Designing a minibinder against PaaJ

The target is phenylacetate-CoA oxygenase subunit PaaJ, from the FCB group.

Target sequence: MDEKKIYEILESVKDPEIPVLSIADLGILRNVEISEEGKLIVTITPTYSGCPAMDTIEKDILKALNSEGYDAEIKTSISPAWTTDWLTKKGRKNLEEYGIAPPAESTTDKSFLTGSHKELRCPQCKSTDTEMISHFGSTACKALYKCKDCLEPFDYFKCI

Starting binder: GIHEYEFEVKLVNGRYLDVEIRIRDEEDDVEIYELFEDYMREFLRYNRYIFSKVDDEEEIEDYLRDIVKRILGVDEGDIEVIVRLRQ

Modelled complex:
């Protein structure tokens, strides 16, 4: 199995709600292996976002691999739970350039529930003077914030 | 203090997920635990499809325990999660 080629093929598979992110950049793609029957087994761990996006991602994975001649199967694993620590550096940069505040570092201080994050910056003007408007924004994995300096609303990719 | 929650979620496959969560936390911030309850209710609803794909109650329990640990920052040993999949 040419693992490098498989990951290159899968780079074309994007998050349908955040198309600047590949599933590798998002950290959903966990493992690729070959079964005893020669079938490619792709293991994914969903974010805590809604189910329609994951169905699309699964179909896109199979389409991309099948078009390159691989017989593939998807294995979904929910444990350990997806964490924003799995986002790549490239993924975080792409989020910010797209106008979505990337997740702050993981913490254990309940700031997730209150929405108070020291490192959260408005993606437009970089101000840290922000407030959470809704814990669930345009998707389940995002929260809606407002910058108090430039007055622009923006999505924050929630740290978990 | 001791915080106890019960949730019932109708899954997309017609089954039901019953979730019991019990948390021991020395810092009894009432507002935090009200926010937690509201968040968890929405979280479970948003993830109905994912839970429909899993037949293993222990896998769901481990998943939810991990989520609760991350949200609240309490020790895993202070979190009990019991899950039941029923028709």
């Amino acid at each position: 199995m040419d693992e490098k080629k498989i990951y290159e093929i899968l780079e074309s598979v994007k998050d349908p709600e955040i198309p600047v992110l590949s599933i590798a950049d998002l950290g959903i793609l966990r493992n690729v292996e070959i079964s005893e029957e020669g079938k490619l087994i792709v293991t994914i761990t969903p974010t805590y976002s809604g189910c329609p996006a994951m169905d699309t991602i699964e179909k896109d994975i199979l389409k991309a691999l099948n078009s390159e001649g691989y017989d593939a199967e998807i294995k979904t694993s929910i444990s350990p739970a997806w964490t924003t620590d799995w986002l790549t550096k490239k993924g975080r940069k792409n989020l910010e350039e797209y106008g979505i505040a990337p997740p702050a570092e993981s913490t254990t201080d309940k700031s997730f529930l209150t929405g108070s994050h020291k490192e959260l910056r408005c993606p437009q003007c970089k101000s840290t003077d922000t407030e959470m408007i809704s814990h669930f924004g345009s998707t389940a994995c995002k929260a809606l914030y407002k910058c108090k300096d430039c007055l622009e609303p923006f999505d924050y990719f929630k740290c978990i | 203090g001791i915080h106890e929650y019960e949730f019932e979620v109708k899954l997309v496959n017609g089954r039901y997920l019953d979730v019991e969560i019990r948390i021991r936390d020395e810092e009894d911030d009432v507002e935090i635990y009200e926010l937690f309850e509201d968040y968890m209710r929405e979280f479970l609803r948003y993830n109905r499809y994912i839970f429909s794909k899993v037949d293993d109650e222990e896998e769901i329990e481990d998943y939810l325990r991990d989520i609760v640990k991350r949200i609240l920052g309490v020790d895993e040993g202070d979190i009990e999660v019991i899950v039941r999949l029923r028709q």

Every structure and binding effect here is computed, and however plausible, none has been measured.

What does Y49L+E59Q+Y63N+R70P do to the starting binder? Y49, in its first helix, touches target C51. In its second helix, E59 and Y63 meet target I78, and R70 hydrogen-bonds to the backbone of target A81 and W82.

Result: The combination is predicted to be neutral and is set aside. L49 and P70 only graze the target, but Q59 and N63 hydrogen-bond to its backbone at I78, so gains may offset losses.

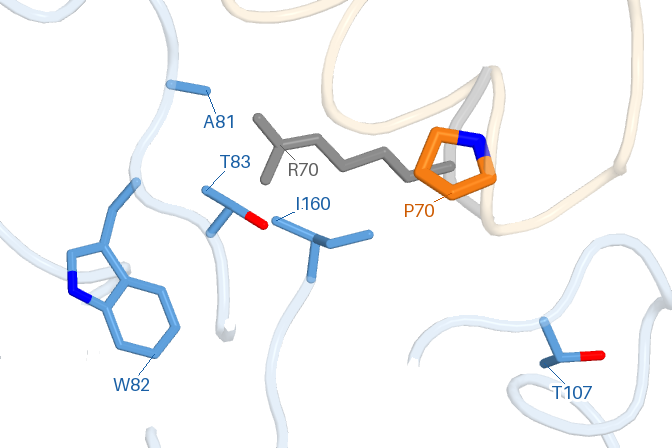
R70P near target A81, W82 and T83, with the old side chain gray, the new one orange and target residues blue. In every panel, a dashed line is a polar contact in that particular model; a bond that most other predictions lack is treated as absent in the text.

How about E27M+Y39R+E59D+R70E? Besides changing 59 and 70, this replaces loop residue E27, salt-bridged to target K110, and first-helix Y39, nestled against target F112, L113, H135 and F136.

Result: Predicted affinity falls sharply, and no reliable bound arrangement emerges. Putting a charge against a largely hydrophobic patch could be costly, but any of the four may contribute.

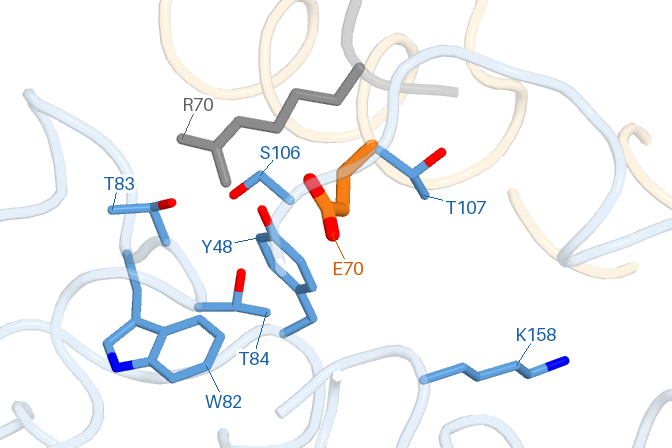
R70E near target Y48, W82 and T83.

What happens with I2L+F7Y+Y46N+I50T? I2 and F7 lie in the binder's first strand, off the interface. In the first helix, Y46 touches target F136 and A140, and I50 touches target P46.

Result: Predicted affinity rises, and this becomes the working design. N46 forms a backbone-to-backbone hydrogen bond with target C51, T50 still meets target P46, and binder Y49 now reaches target M54 and E58. Smaller side chains may let the helix settle better, though no mutation is isolated.

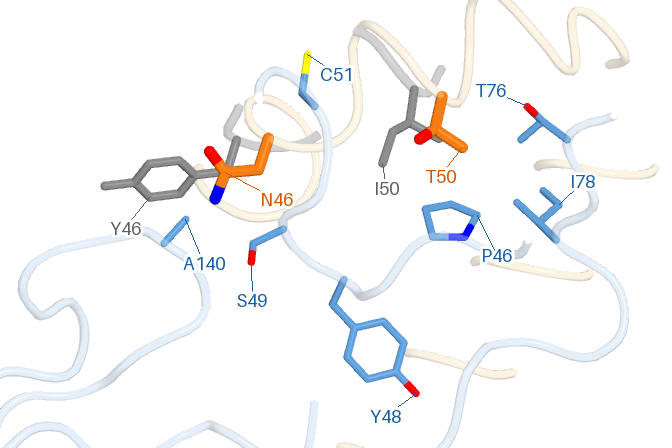
Y46N+I50T near target P46, C51 and A140.

Does E27D+D66A matter? In the working design, E27 has no lasting contact, and second-helix D66 just brushes target A81.

Result: Predicted affinity holds steady, and neither mutation is kept. D27 forms a salt bridge with target K110 and A66 sits free. An exposed ion pair may gain little over contact with water.

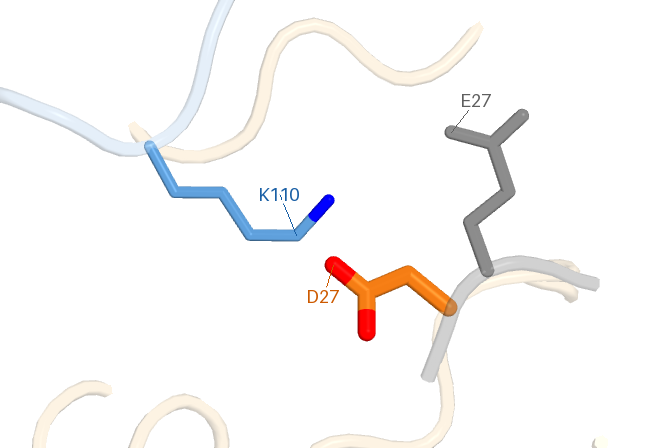
E27D beside target K110.

What follows from Y49R+Y63V? Binder Y49 lies against target M54 and D55 and hydrogen-bonds to target E58, while binder Y63 covers target I78 and A81.

Result: This is expected to be a weaker binder. R49 pairs with target D55 but loses target M54 and E58, and V63 trades target A81 for Y48. The tyrosines' broad rings may suit these surfaces better.

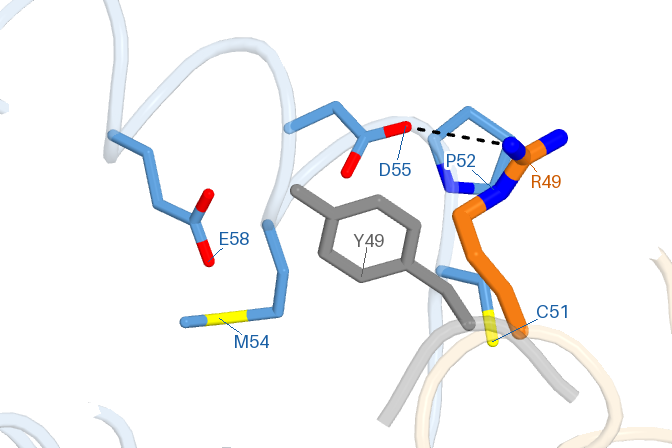
Y49R near target M54, D55 and E58.

What about the charge reversal E34R, at a first-helix position with no stable target contact?

Result: It is predicted to be neutral and is not kept. R34 finds no partner either, which probably explains the indifference.

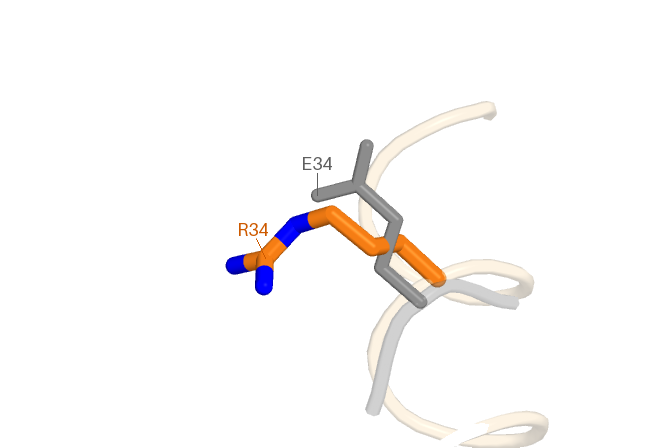
E34R, with no target residue close enough to draw.

How does I60V+L72N fare? Both sit in the second helix, where I60 skims target I78, and L72 rests against target K110 and shares a backbone hydrogen bond with it.

Result: Predicted affinity falls. V60 loses contact, and N72 only grazes target T108, K110 and L113. Leucine plausibly suits the lysine's hydrocarbon stem better than an amide does, though I60V may share the cost.

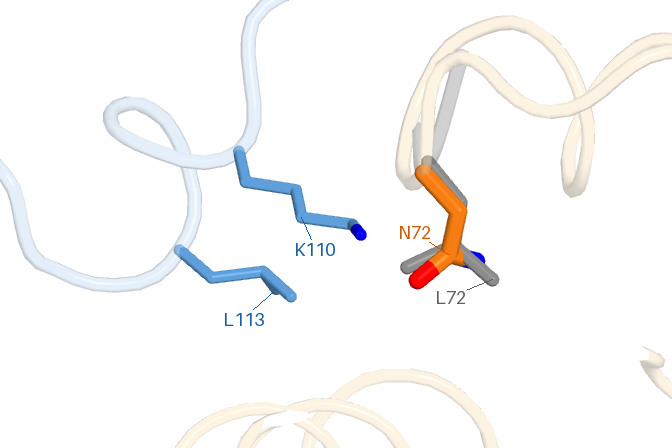
L72N near target K110 and L113.

Next, what does N47M do? In the working design, this first-helix asparagine makes only glancing contact with target Y48.

Result: The mutation is predicted to be beneficial and joins the working design. M47 lies against target P46 and G50, binder F43 also reaches that glycine, and binder Y39 hydrogen-bonds to the backbone of target Y48. A flexible, nonpolar side chain probably fills the space along this loop better.

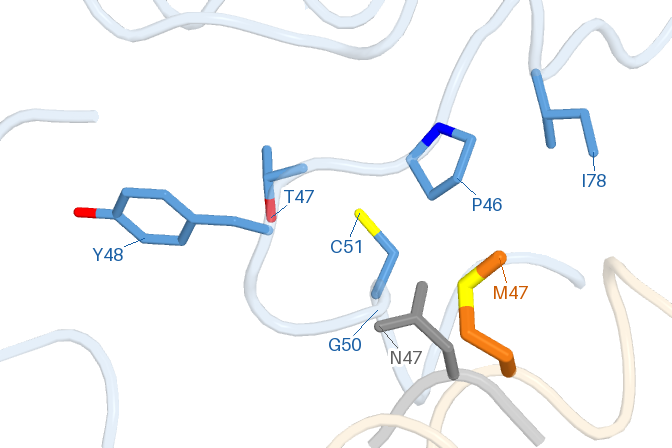
N47M near target P46, Y48 and G50.

Where does E59D+D66A lead? Binder E59 leans on target I78, and binder D66 still brushes target A81.

Result: Predicted affinity drops steeply. D59, one carbon shorter, scarcely reaches target I78. Since D66A was tolerated in an earlier pairing, E59D is the likelier cause.

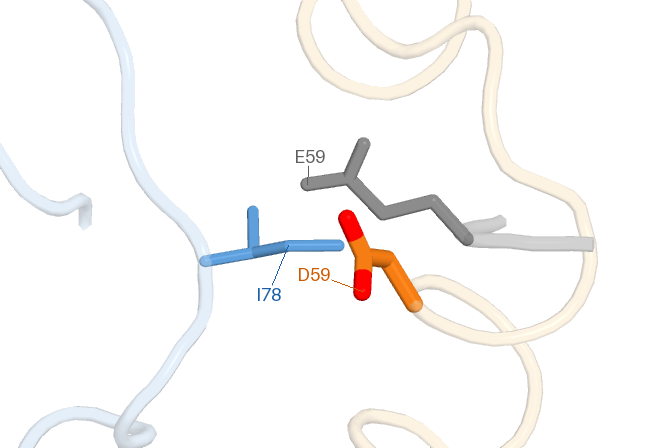
E59D beside target I78.

What of E31R+K53P+V54A+E59N? In the first helix, E31 lightly touches target H135, and K53 target E58 and T76. Loop residue V54 joins E59 against target I78.

Result: A much weaker binder is expected, and its position on the target shifts. R31, P53 and A54 make no lasting contact, and N59 hardly meets target I78. Uncovering that isoleucine may hurt, as may a proline in the helix.

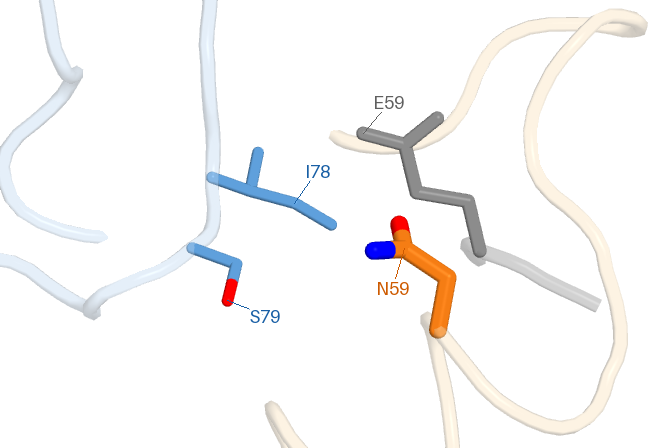
E59N near target I78 and S79.

What does R70L do alone? Binder R70 currently hydrogen-bonds to the backbone of target W82.

Result: It is predicted to be strongly deleterious. L70 touches target Y48 and I160, while binder Y39 and F43 lose their links to target Y48 and G50. Proline was tolerated here in combination, so the missing arginine bond is an unlikely full explanation. Leucine may instead disturb how the binder sits.

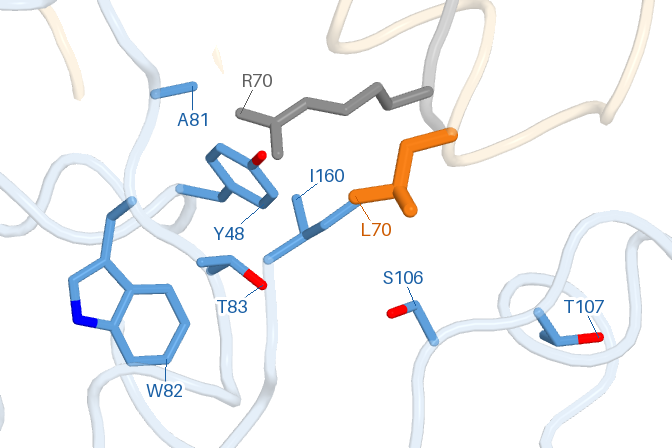
R70L near target Y48, W82 and I160.

How does N46R compare? Binder N46 now hydrogen-bonds to the backbone of target S49 and rests on target G50 and P52.

Result: Predicted affinity falls, although R46 keeps those contacts and adds a salt bridge to target E17. The contacts do not explain the loss, but a compact residue may fit this loop better.

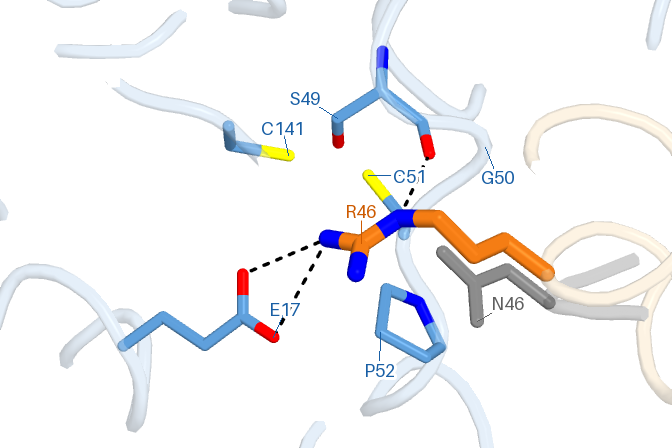
N46R near target E17, S49, G50 and P52.

What about Y63F, which removes only a hydroxyl from the binder ring covering target I78 and A81?

Result: The change is predicted to be deleterious. F63 keeps both contacts and adds target Y48, yet binder Y39 and N46 lose their hydrogen bonds to the target backbone. The ring may subtly reseat the binder, though the hydroxyl's role is unclear.

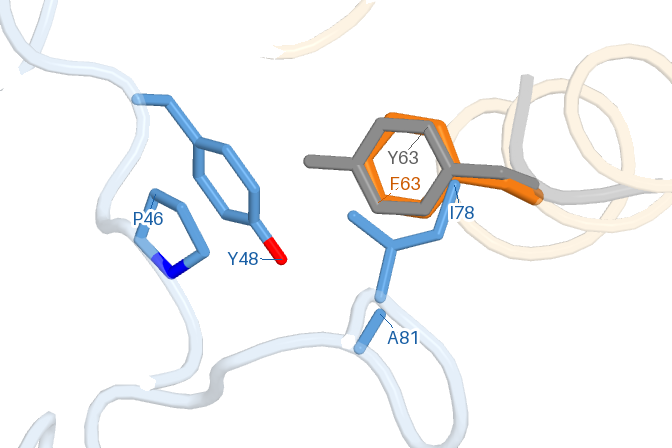
Y63F near target Y48, I78 and A81.

What does I67P bring? This second-helix isoleucine only skims target A81.

Result: A far weaker binder is expected. P67 makes no steady contact, and binder Y39 and N46 again lose their bonds to target Y48 and S49. Proline lacks the backbone hydrogen that a helix uses, so it probably distorts this one.

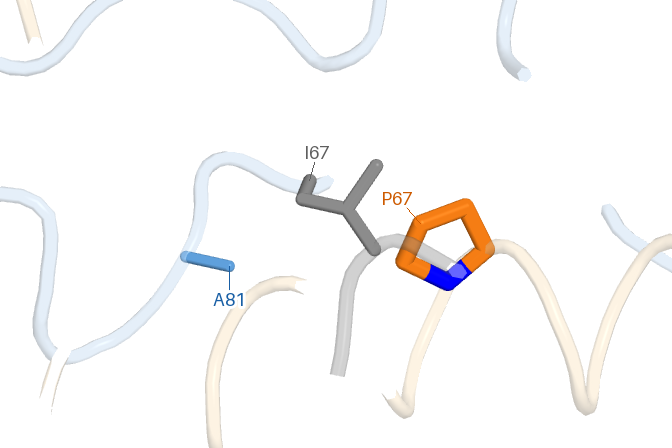
I67P beside target A81.

What happens with L35F+N46E? First-helix L35 sits against target L113, H135 and F136, while binder N46 holds the target loop at S49.

Result: Predicted affinity falls a long way. F35 keeps target H135 and gains T114, but leaves the other two. E46 bonds to the backbone of target A140 instead, and binder F43 loses target S49 and G50. Releasing that loop may matter, but the two effects cannot be separated.

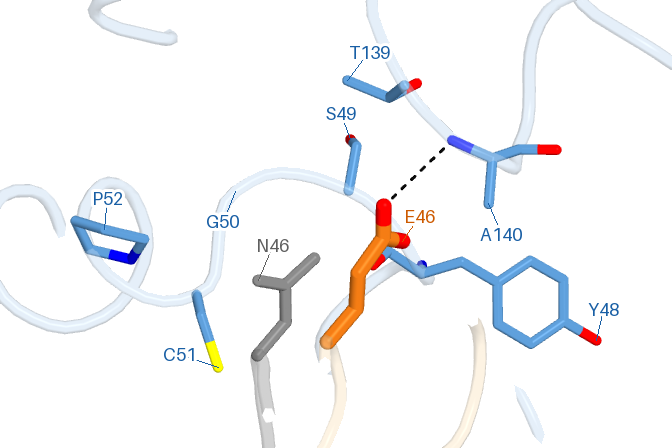
N46E near target S49, G50 and A140.

How does E42L+E59D+Y63Q+R70K fare? First-helix E42 grazes target A140, E59 and Y63 flank target I78, and R70 bonds to target W82.

Result: The set is predicted to be severely deleterious, with no dependable bound structure to inspect. Every combination containing E59D has fared this poorly, which makes it a suspect without clearing the others.

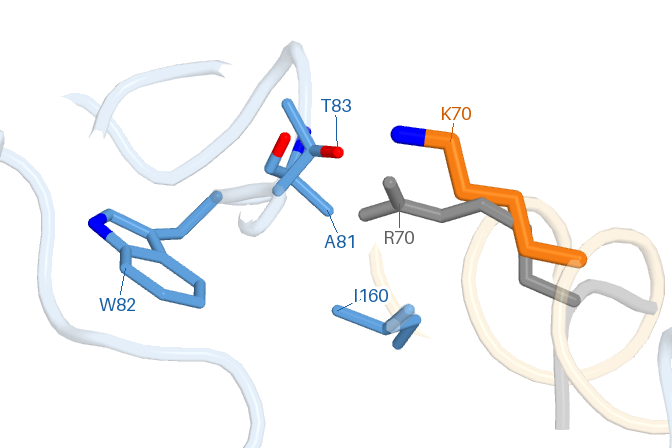
R70K near target A81, W82 and T83.

What about L35Y+F36Q+F51W+V54L? Binder L35 and, more faintly, its helix neighbor F36 touch target L113. Binder V54 and, lightly, first-helix F51 meet target I78.

Result: Predicted affinity falls. W51 and L54 preserve their contacts, but Y35 loses target F136, Q36 loses target L113, and binder Y39 and I71 come away from target F112. Poorer coverage of this hydrophobic patch is a plausible cause.

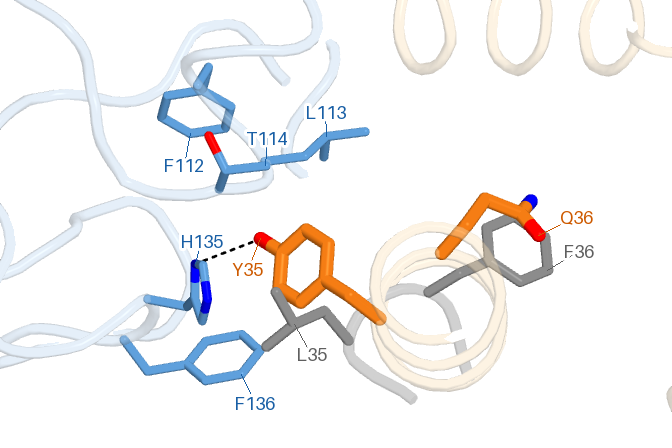
L35Y+F36Q near target F112, L113 and F136.

What does E42D+R70T do? Binder E42 has only its faint contact with target A140, and binder R70 its bond to the backbone of target W82.

Result: This is expected to be a stronger binder, and it becomes the working design. D42 makes no steady contact, T70 and binder I67 settle against target Y48, and binder T50 reaches target T76. Leucine at 70 also touched that tyrosine, so threonine's smaller size may be what counts, though E42D could contribute.

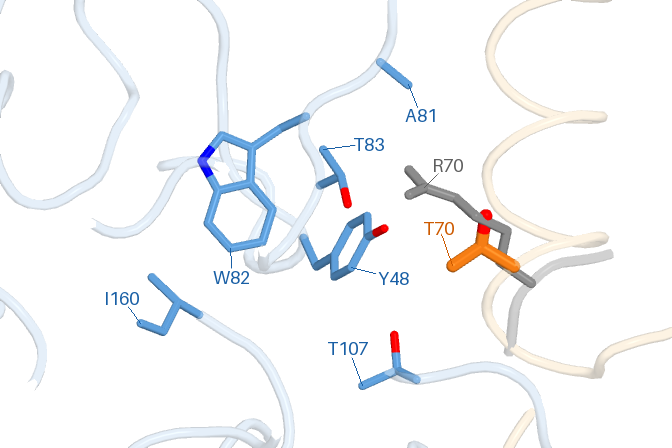
R70T near target Y48, A81 and W82.

That design is the best overall, carrying I2L+F7Y+E42D+Y46N+N47M+I50T+R70T. It is predicted to bind far more strongly than the start, with a confidently modelled interface.

Final binder: GLHEYEYEVKLVNGRYLDVEIRIRDEEDDVEIYELFEDYMRDFLRNMRYTFSKVDDEEEIEDYLRDIVKTILGVDEGDIEVIVRLRQ

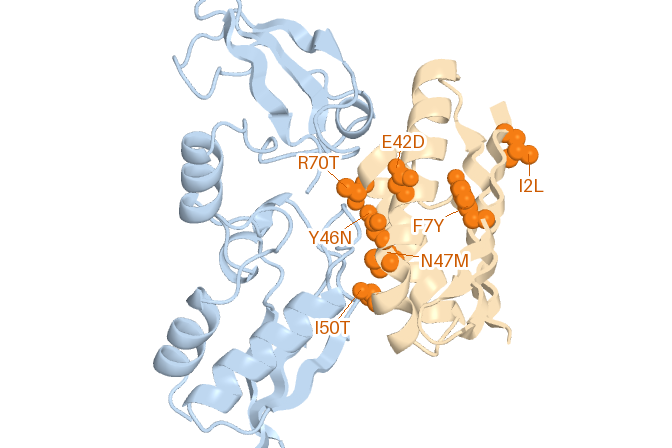
The final complex, with the target pale blue, the binder pale orange and side chains that differ from the start as orange spheres.

So what does PaaJ want from a binder? The predictions favor close coverage of the target loop from P46 to P52, using binder F43, a compact polar residue at 46, a flexible nonpolar one at 47 and threonine at 50. Methionine at 47 is the only gain shown in isolation. Binder I67 and a small residue at 70 meet target Y48.

Around that loop, the predictions favor tyrosine at binder 49 for target M54 and E58, and binder V54, Y63 and a side chain as long as glutamate or glutamine at 59 for target I78. Binder L35, F36, Y39 and I71 supply hydrophobic surface for target F112 and L113, while binder L72 and the acidic D25 and E27 meet target K110.

They disfavor proline at binder 67, leucine at 70, phenylalanine at 63 and arginine at 46. From combinations only, they also caution against shortening 59, aromatic rings at 35 and polar replacements at 36 or 72. An added salt bridge does not reliably raise predicted affinity.